# Nanobody design against an AlpA family transcriptional regulator from Comamonas

Target: MCNLMIENMMKNSISPEDRFLRLPEVLERLTVSRSSFYAGMKTGIFPAPKKLGARTSVWLDSEITEFIRSFYQSK

Starting nanobody (both chains numbered sequentially): QVQLQESGGGLVQAGGSLRLSCAASGSTSNIKVMGWYRQAPGKQRELVAAILDNGLIYYANSVKGRFTISRDNAANTVYLQMNSLKPEDTAVYYCNVATVDEYDNVDLYWGQGTQVTVSS

Predicted complex (target, then binder):
Amino acid sequence: MCNLMIENMMKNSISPEDRFLRLPEVLERLTVSRSSFYAGMKTGIFPAPKKLGARTSVWLDSEITEFIRSFYQSK
Amino acid sequence: QVQLQESGGGLVQAGGSLRLSCAASGSTSNIKVMGWYRQAPGKQRELVAAILDNGLIYYANSVKGRFTISRDNAANTVYLQMNSLKPEDTAVYYCNVATVDEYDNVDLYWGQGTQVTVSS
Repeated sequence: MCNLMIENMMKNSISPEDRFLRLPEVLERLTVSRSSFYAGMKTGIFPAPKKLGARTSVWLDSEITEFIRSFYQSK
Repeated sequence: QVQLQESGGGLVQAGGSLRLSCAASGSTSNIKVMGWYRQAPGKQRELVAAILDNGLIYYANSVKGRFTISRDNAANTVYLQMNSLKPEDTAVYYCNVATVDEYDNVDLYWGQGTQVTVSS
């Protein structure tokens, strides 16, 4: 991986070790029901999924982790 | 069907405070999210704060530390305490409620809006 590529990932706060999560793990991490998560996406609270092809919706682990941290930091 | 009644808007000097209220009535057992959006003239409506049925709370970055959302579960009422108000907080504020049925269909309900004006 070239130095410019690594610099861009760091500038954009994307870890090269990030991973994709599917819905069941997202729900477990957030401790929310499926229905509450769908309502949260519709209202703009939770991030929309990324598509890996036509049928696969995923979220970045770092996005979910940062959302959880921002919830506690708002105190 | 959910009906929303908002109150609490008005005119206030910069640095002041206002408290918005929104009471939900009707078919309230399916409410999953209650929250507040705002729309300034010429801008898109933006999410300000929201509270989920499990107690999770969201704030937009522009209001963190100044606004506090809370919910009275027995009254199905959501509040927005707005402190340290700035002229850029001037907007129409809308209560929003999201319901989810047994088929995961999400429906959104909106209040009629209340004007908040912050003068310098």

All structures and outcomes here come from computer predictions of the interface, not from measurements.

## Step 1

Q: In the binder's CDR2, L56 rests against target F71 and I57 grazes it; CDR3's V100 contacts target S35 and A39. Should I expect L56->N, I57->K and V100->G to boost binding?

A: Yes, a boost is predicted, and this becomes the baseline. N56 skims target L30, T31, V32 and K75, K57 brushes K75, and G100 makes no lasting contact. Binder K32, Y37 and L52 pick up contacts, but no single replacement can be credited.

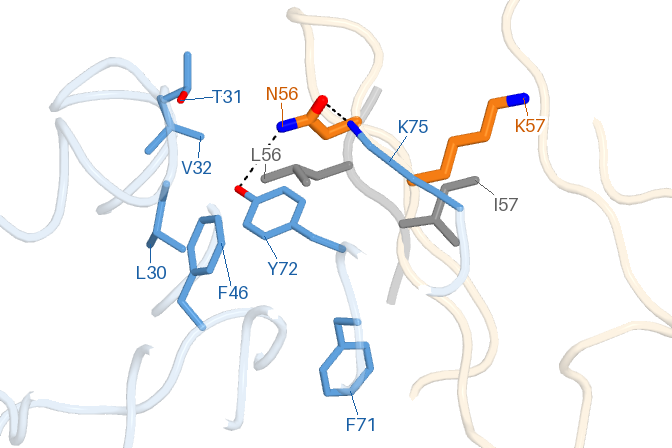
L56->N and I57->K near target L30, T31, F71 and K75, with old side chains gray, new ones orange and target residues blue. Throughout, dashed lines are the polar contacts of just the one model drawn; the description keeps to bonds found in a majority of the models.

## Step 2

Q: Binder D53 (CDR2) hydrogen-bonds to target S36. In CDR3, A98 grazes target A39 and T43, while D104 salt-bridges target R34 and touches Y38. What is your verdict on D53->Q, A98->G and D104->N?

A: Strongly unfavourable for predicted binding. No reliable pose emerges. Disturbing the S36 bond may contribute, but the effects cannot be separated.

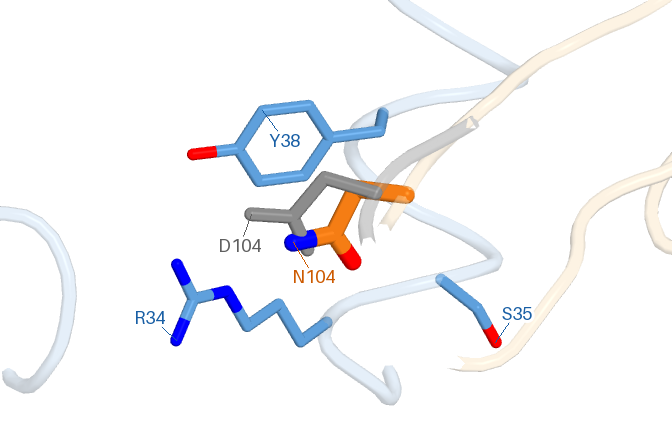
D104->N beside target R34, S35 and Y38.

## Step 3

Q: Binder D101 (CDR3) only brushes target S35. Is D101->P a gain, a loss or neutral?

A: A large predicted loss. P101 makes no stable contact, and binder V106 gains a backbone bond to target K42. Contacts do not explain the drop; proline may constrain the loop unfavourably.

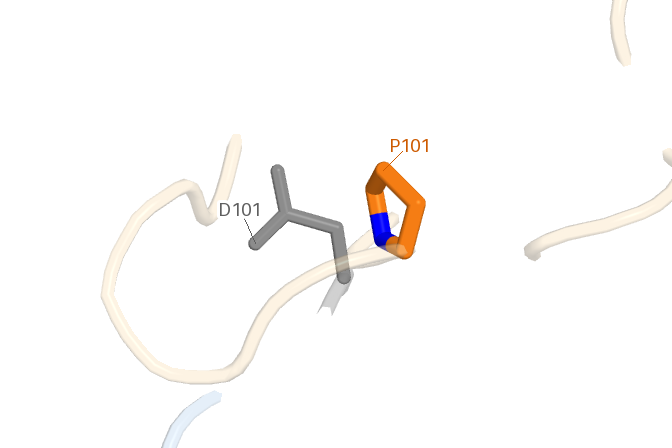
D101->P, with no target residue close enough to draw.

## Step 4

Q: Binder L52 (CDR2) lies against target V32 and F46. Should I expect L52->A to boost binding?

A: No, expect a steep decline. The complex cannot be modelled with confidence. Alanine is probably too short to cover this hydrophobic patch.

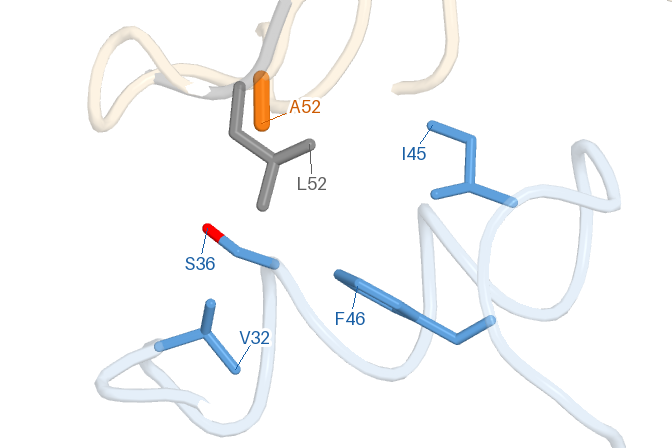
L52->A beside target V32, S36, I45 and F46.

## Step 5

Q: Binder K32 (CDR1) hydrogen-bonds to target S35 and touches S36 and A39. Y59 (CDR2) grazes target F71 and S74, and L108 (CDR3) meets target K42. How would you judge K32->R, Y59->W and L108->M?

A: Neutral; predicted binding is about flat, and the baseline stays. R32 keeps lysine's contacts, W59 has no steady partner, and M108 reaches target K42 and T43. Similar chemistry at each position probably preserves the fit.

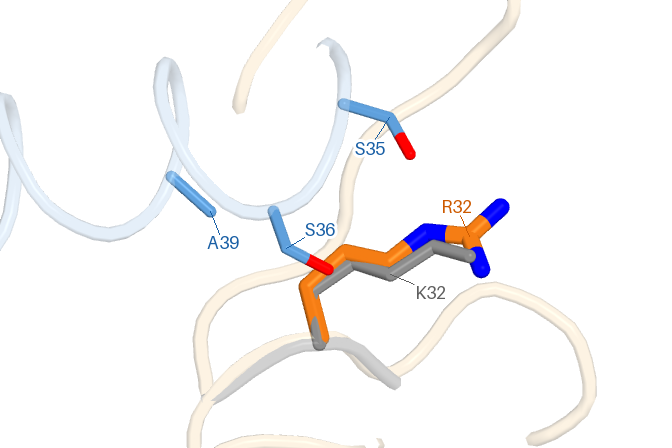
K32->R beside target S35, S36 and A39.

## Step 6

Q: Binder Y58 (CDR2) sits among target I45, F46, F67 and F71. Is Y58->F a gain, a loss or neutral?

A: A large predicted gain, and the new baseline. F58 retains target I45, F67 and F71, while binder N56 gains hydrogen bonds to target T31 and the L30 backbone. Dropping the hydroxyl probably suits this greasy surface and lets CDR2 settle.

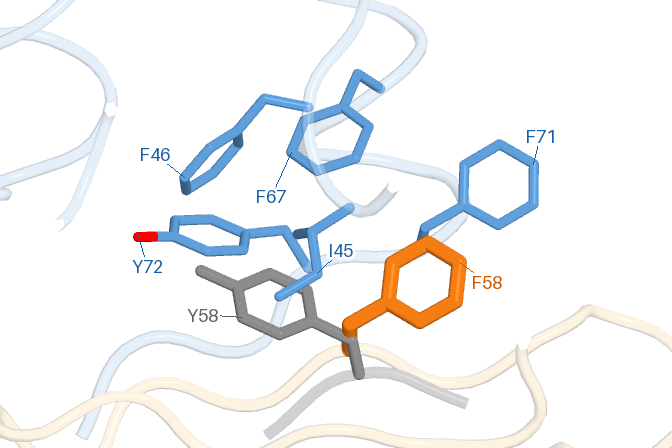
Y58->F among target I45, F46, F67 and F71.

## Step 7

Q: In CDR2, binder A50 touches target I45, L52 touches target S36 and F46, and N56 hydrogen-bonds to target L30, T31, Y72 and K75. Should I expect A50->I, L52->Y and N56->E to boost binding?

A: No, expect a sharp decline. The model finds no dependable placement. Crowding at 50 and 52, or disrupted bonds at 56, could be responsible.

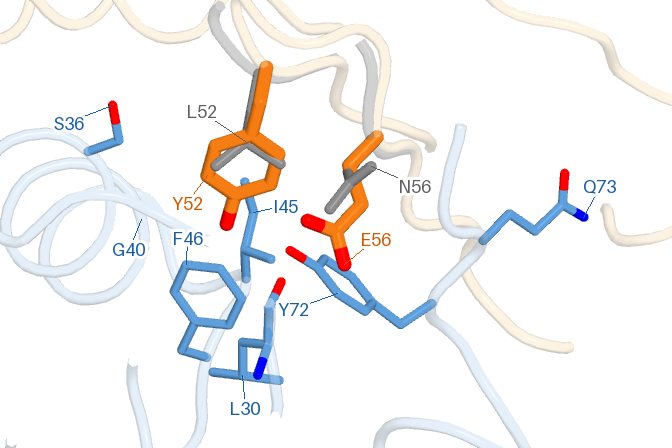
N56->E and L52->Y overlaid on the baseline pose, near target L30, S36, F46 and Y72.

## Step 8

Q: Binder Y59 pairs backbone to backbone with target F71 and leans on Q73. What verdict would you give Y59->F?

A: Neutral; computed binding hardly moves, so Y59 stays. F59 keeps both contacts, suggesting that the hydroxyl adds little.

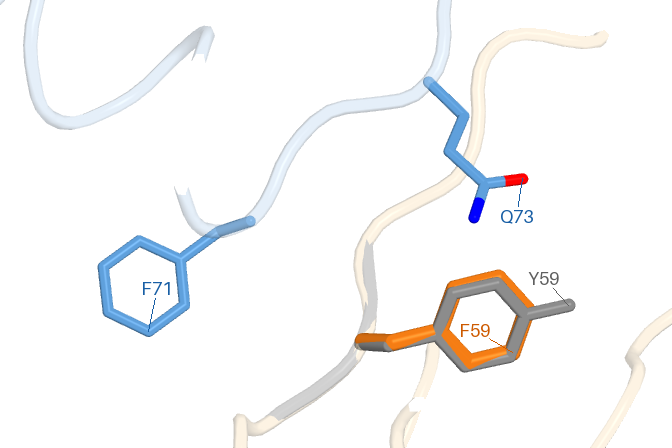
Y59->F beside target F71 and Q73.

## Step 9

Q: Binder V33 (CDR1) contacts target A39 and I45. Is V33->I a gain, a loss or neutral?

A: Neutral in the prediction, and not kept. I33 touches the same pair, while binder K32 loses target A39. The extra carbon apparently fits without adding useful contact.

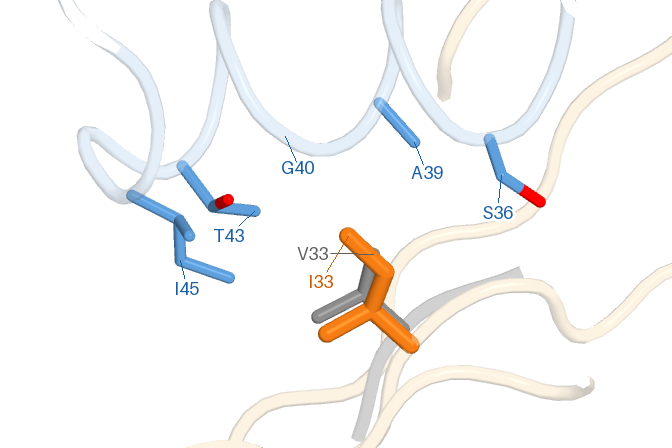
V33->I near target A39, T43 and I45.

## Step 10

Q: Binder V106 (CDR3) lies against target Y38, A39 and K42. Should I expect V106->A to boost binding?

A: No, expect little change; V106 stays. A106 loses target Y38 but gains a backbone bond to K42, and binder A98 now meets target A39. These shifts may offset each other.

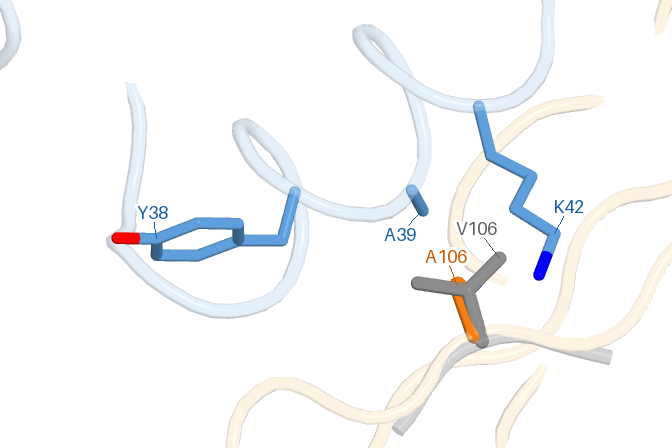
V106->A beside target Y38, A39 and K42.

## Step 11

Q: Binder L108 rests on target K42. How would you judge L108->G?

A: Strongly unfavourable; predicted binding falls. G108 has no lasting contact. Binder T99 and D101 gain backbone bonds to target K42, but binder K32 and D104 lose their links to target S35 and R34. Leucine probably helps hold CDR3 in position.

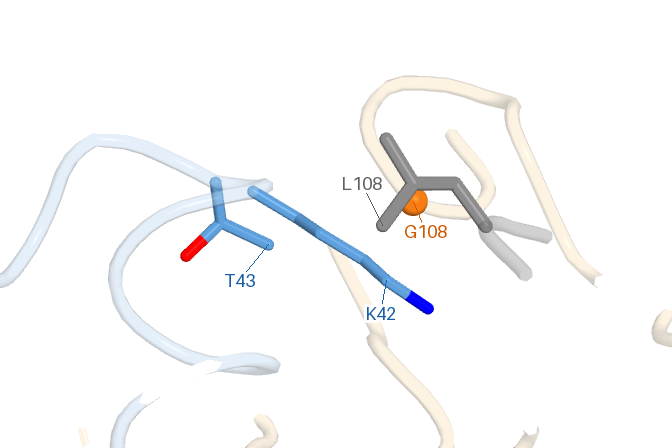
L108->G near target K42 and T43.

## Step 12

Q: Binder D104 salt-bridges target R34 and touches Y38. Is D104->L a gain, a loss or neutral?

A: Predicted neutral, so D104 stays. L104 nestles against target R34, S35 and Y38. Nonpolar contact seems to compensate for the missing salt bridge.

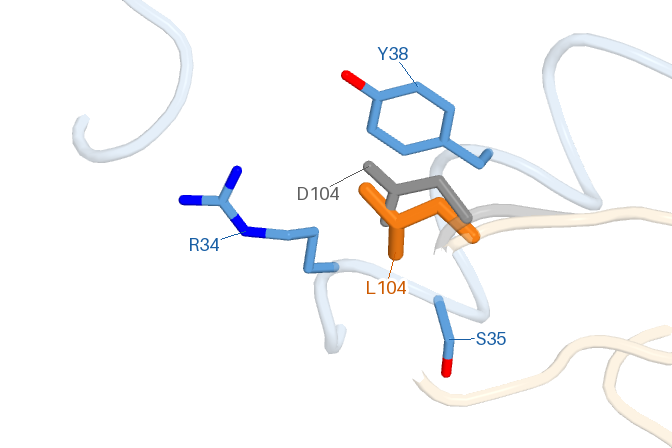
D104->L beside target R34, S35 and Y38.

## Step 13

Q: Binder G55 (CDR2) just brushes target K75. Should I expect G55->W to boost binding?

A: No, expect a large decline. W55 finds no stable partner. Binder N56 loses its bonds to target L30 and T31, and Y59 its backbone bond to target F71. Tryptophan in particular may displace the loop.

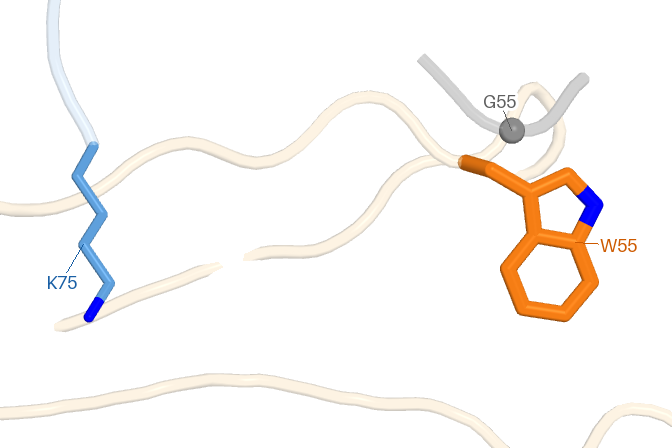
G55->W near target K75.

## Step 14

Q: Binder N56 hydrogen-bonds to target L30, T31, Y72 and K75, D104 pairs with target R34, and L108 meets target K42. What is your verdict on N56->A, D104->R and L108->F?

A: Strongly unfavourable for modelled binding. A56 merely contacts target F71, R104 bonds to target Y38 without the salt bridge, and F108 touches target K42 and T43. Binder K57 and Y59 lose backbone bonds to target Q73 and F71. Losing CDR2's bonds is a plausible cause, though not isolated.

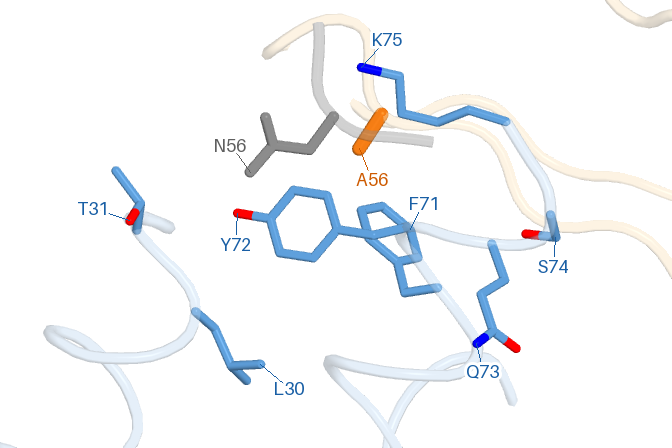
N56->A near target L30, T31, F71, Y72 and K75.

## Step 15

Q: Binder D104 engages target R34 and Y38. Is D104->E a gain, a loss or neutral?

A: Neutral by prediction, and not adopted. E104 keeps the salt bridge and the Y38 contact, so this site apparently accommodates a longer acid.

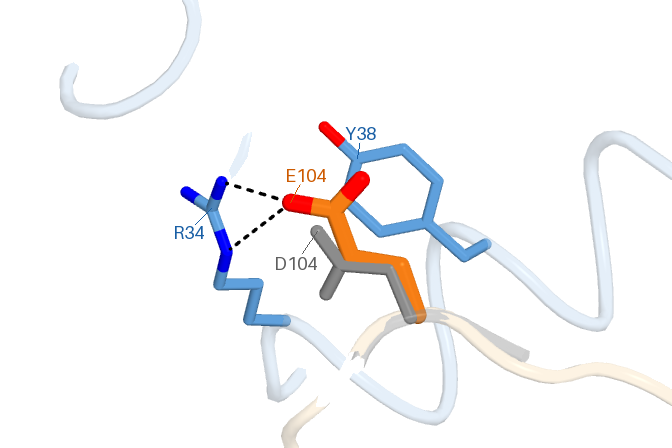
D104->E beside target R34 and Y38.

## Step 16

Q: Binder L52 touches target S36 and F46, F58 sits against target I45, F67 and F71, and Y59 meets target F71 and Q73. Should I expect L52->R, F58->M and Y59->W to boost binding?

A: No, expect a severe decline, with no trustworthy pose. W59 is tolerated in step 5, on an earlier baseline, so the charge at 52 or the missing ring at 58 seems likelier to be responsible.

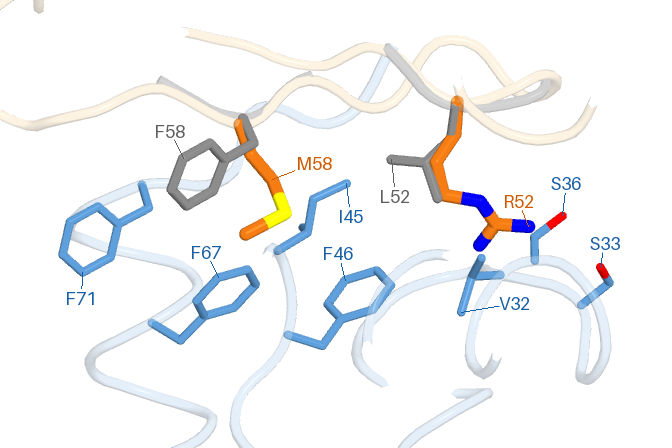
F58->M and L52->R overlaid on the baseline pose, near target S36, I45, F46, F67 and F71.

## Step 17

Q: Binder N56 holds its hydrogen-bond network, F58 contacts target I45, F67 and F71, and D104 pairs with target R34. How would you judge N56->M, F58->Y and D104->Y?

A: Strongly unfavourable; predicted binding drops. M56 turns to target F46, F67 and F71, Y58 keeps only I45, and Y104 lies against target R34, S35 and Y38. Binder K57 and Y59 again lose their backbone bonds. Reversing step 6 probably contributes, as may losing asparagine.

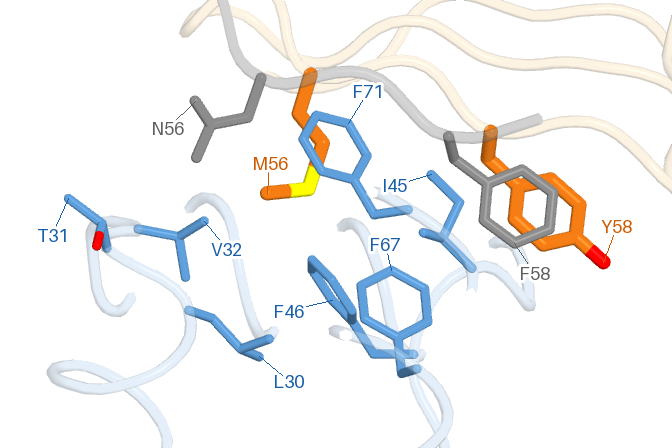
N56->M and F58->Y near target T31, I45, F46, F67 and F71.

## Step 18

Q: Binder G55 grazes target K75. Is G55->Y a gain, a loss or neutral?

A: Predicted neutral, so G55 stays. Y55 also just skims target K75, and binder N56 adds a bond to the target's T31 backbone. Bulk alone therefore seems not to explain tryptophan's result.

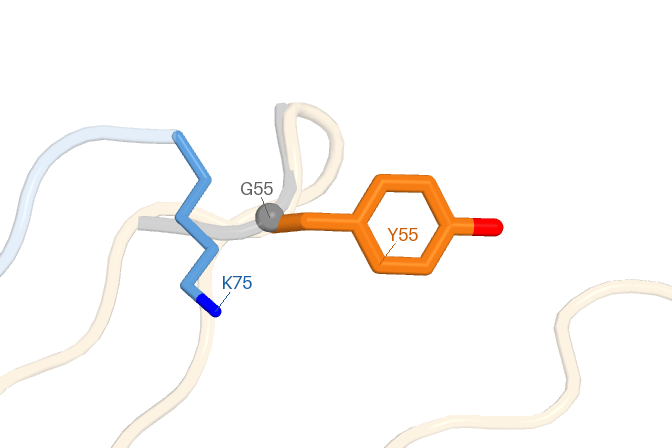
G55->Y near target K75.

## The resulting design

The best design comes from step 6 and carries L56->N, I57->K, Y58->F and V100->G. Its interface is confidently modelled, and its predicted binding is far better than the starting nanobody's.

Sequence: QVQLQESGGGLVQAGGSLRLSCAASGSTSNIKVMGWYRQAPGKQRELVAAILDNGNKFYANSVKGRFTISRDNAANTVYLQMNSLKPEDTAVYYCNVATGDEYDNVDLYWGQGTQVTVSS

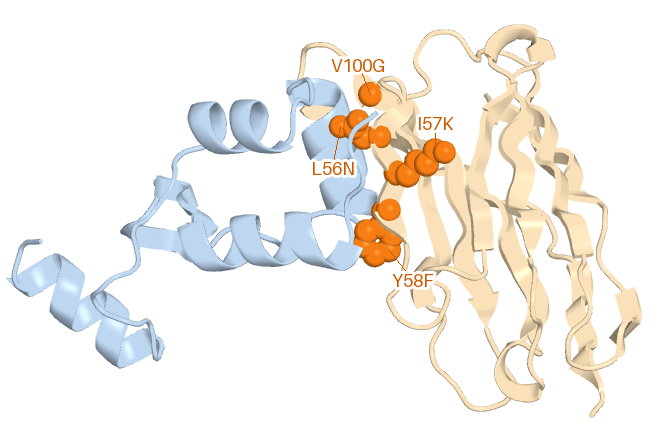
The whole complex, with the target pale blue, the binder pale orange and side chains that differ from the start as orange spheres.

## What this target wants

The predictions favour hydrophobic CDR2 side chains against target I45, F46, F67 and F71: leucine at binder 52 and phenylalanine at 58. Alongside, binder N56 supplies hydrogen bonds, while K57 and Y59 pair with the target's backbone. Every variant replacing N56 fares much worse, though each carries other replacements too.

Along the target helix spanning R34 to T43, the models favour keeping a substantial side chain such as leucine at binder 108, against target K42. Other binder positions are more forgiving: 33 accepts valine or isoleucine, 106 valine or alanine, and 104 either acid or leucine.

The predictions argue against alanine at binder 52, tryptophan at 55, tyrosine at 58, proline at 101 and glycine at 108.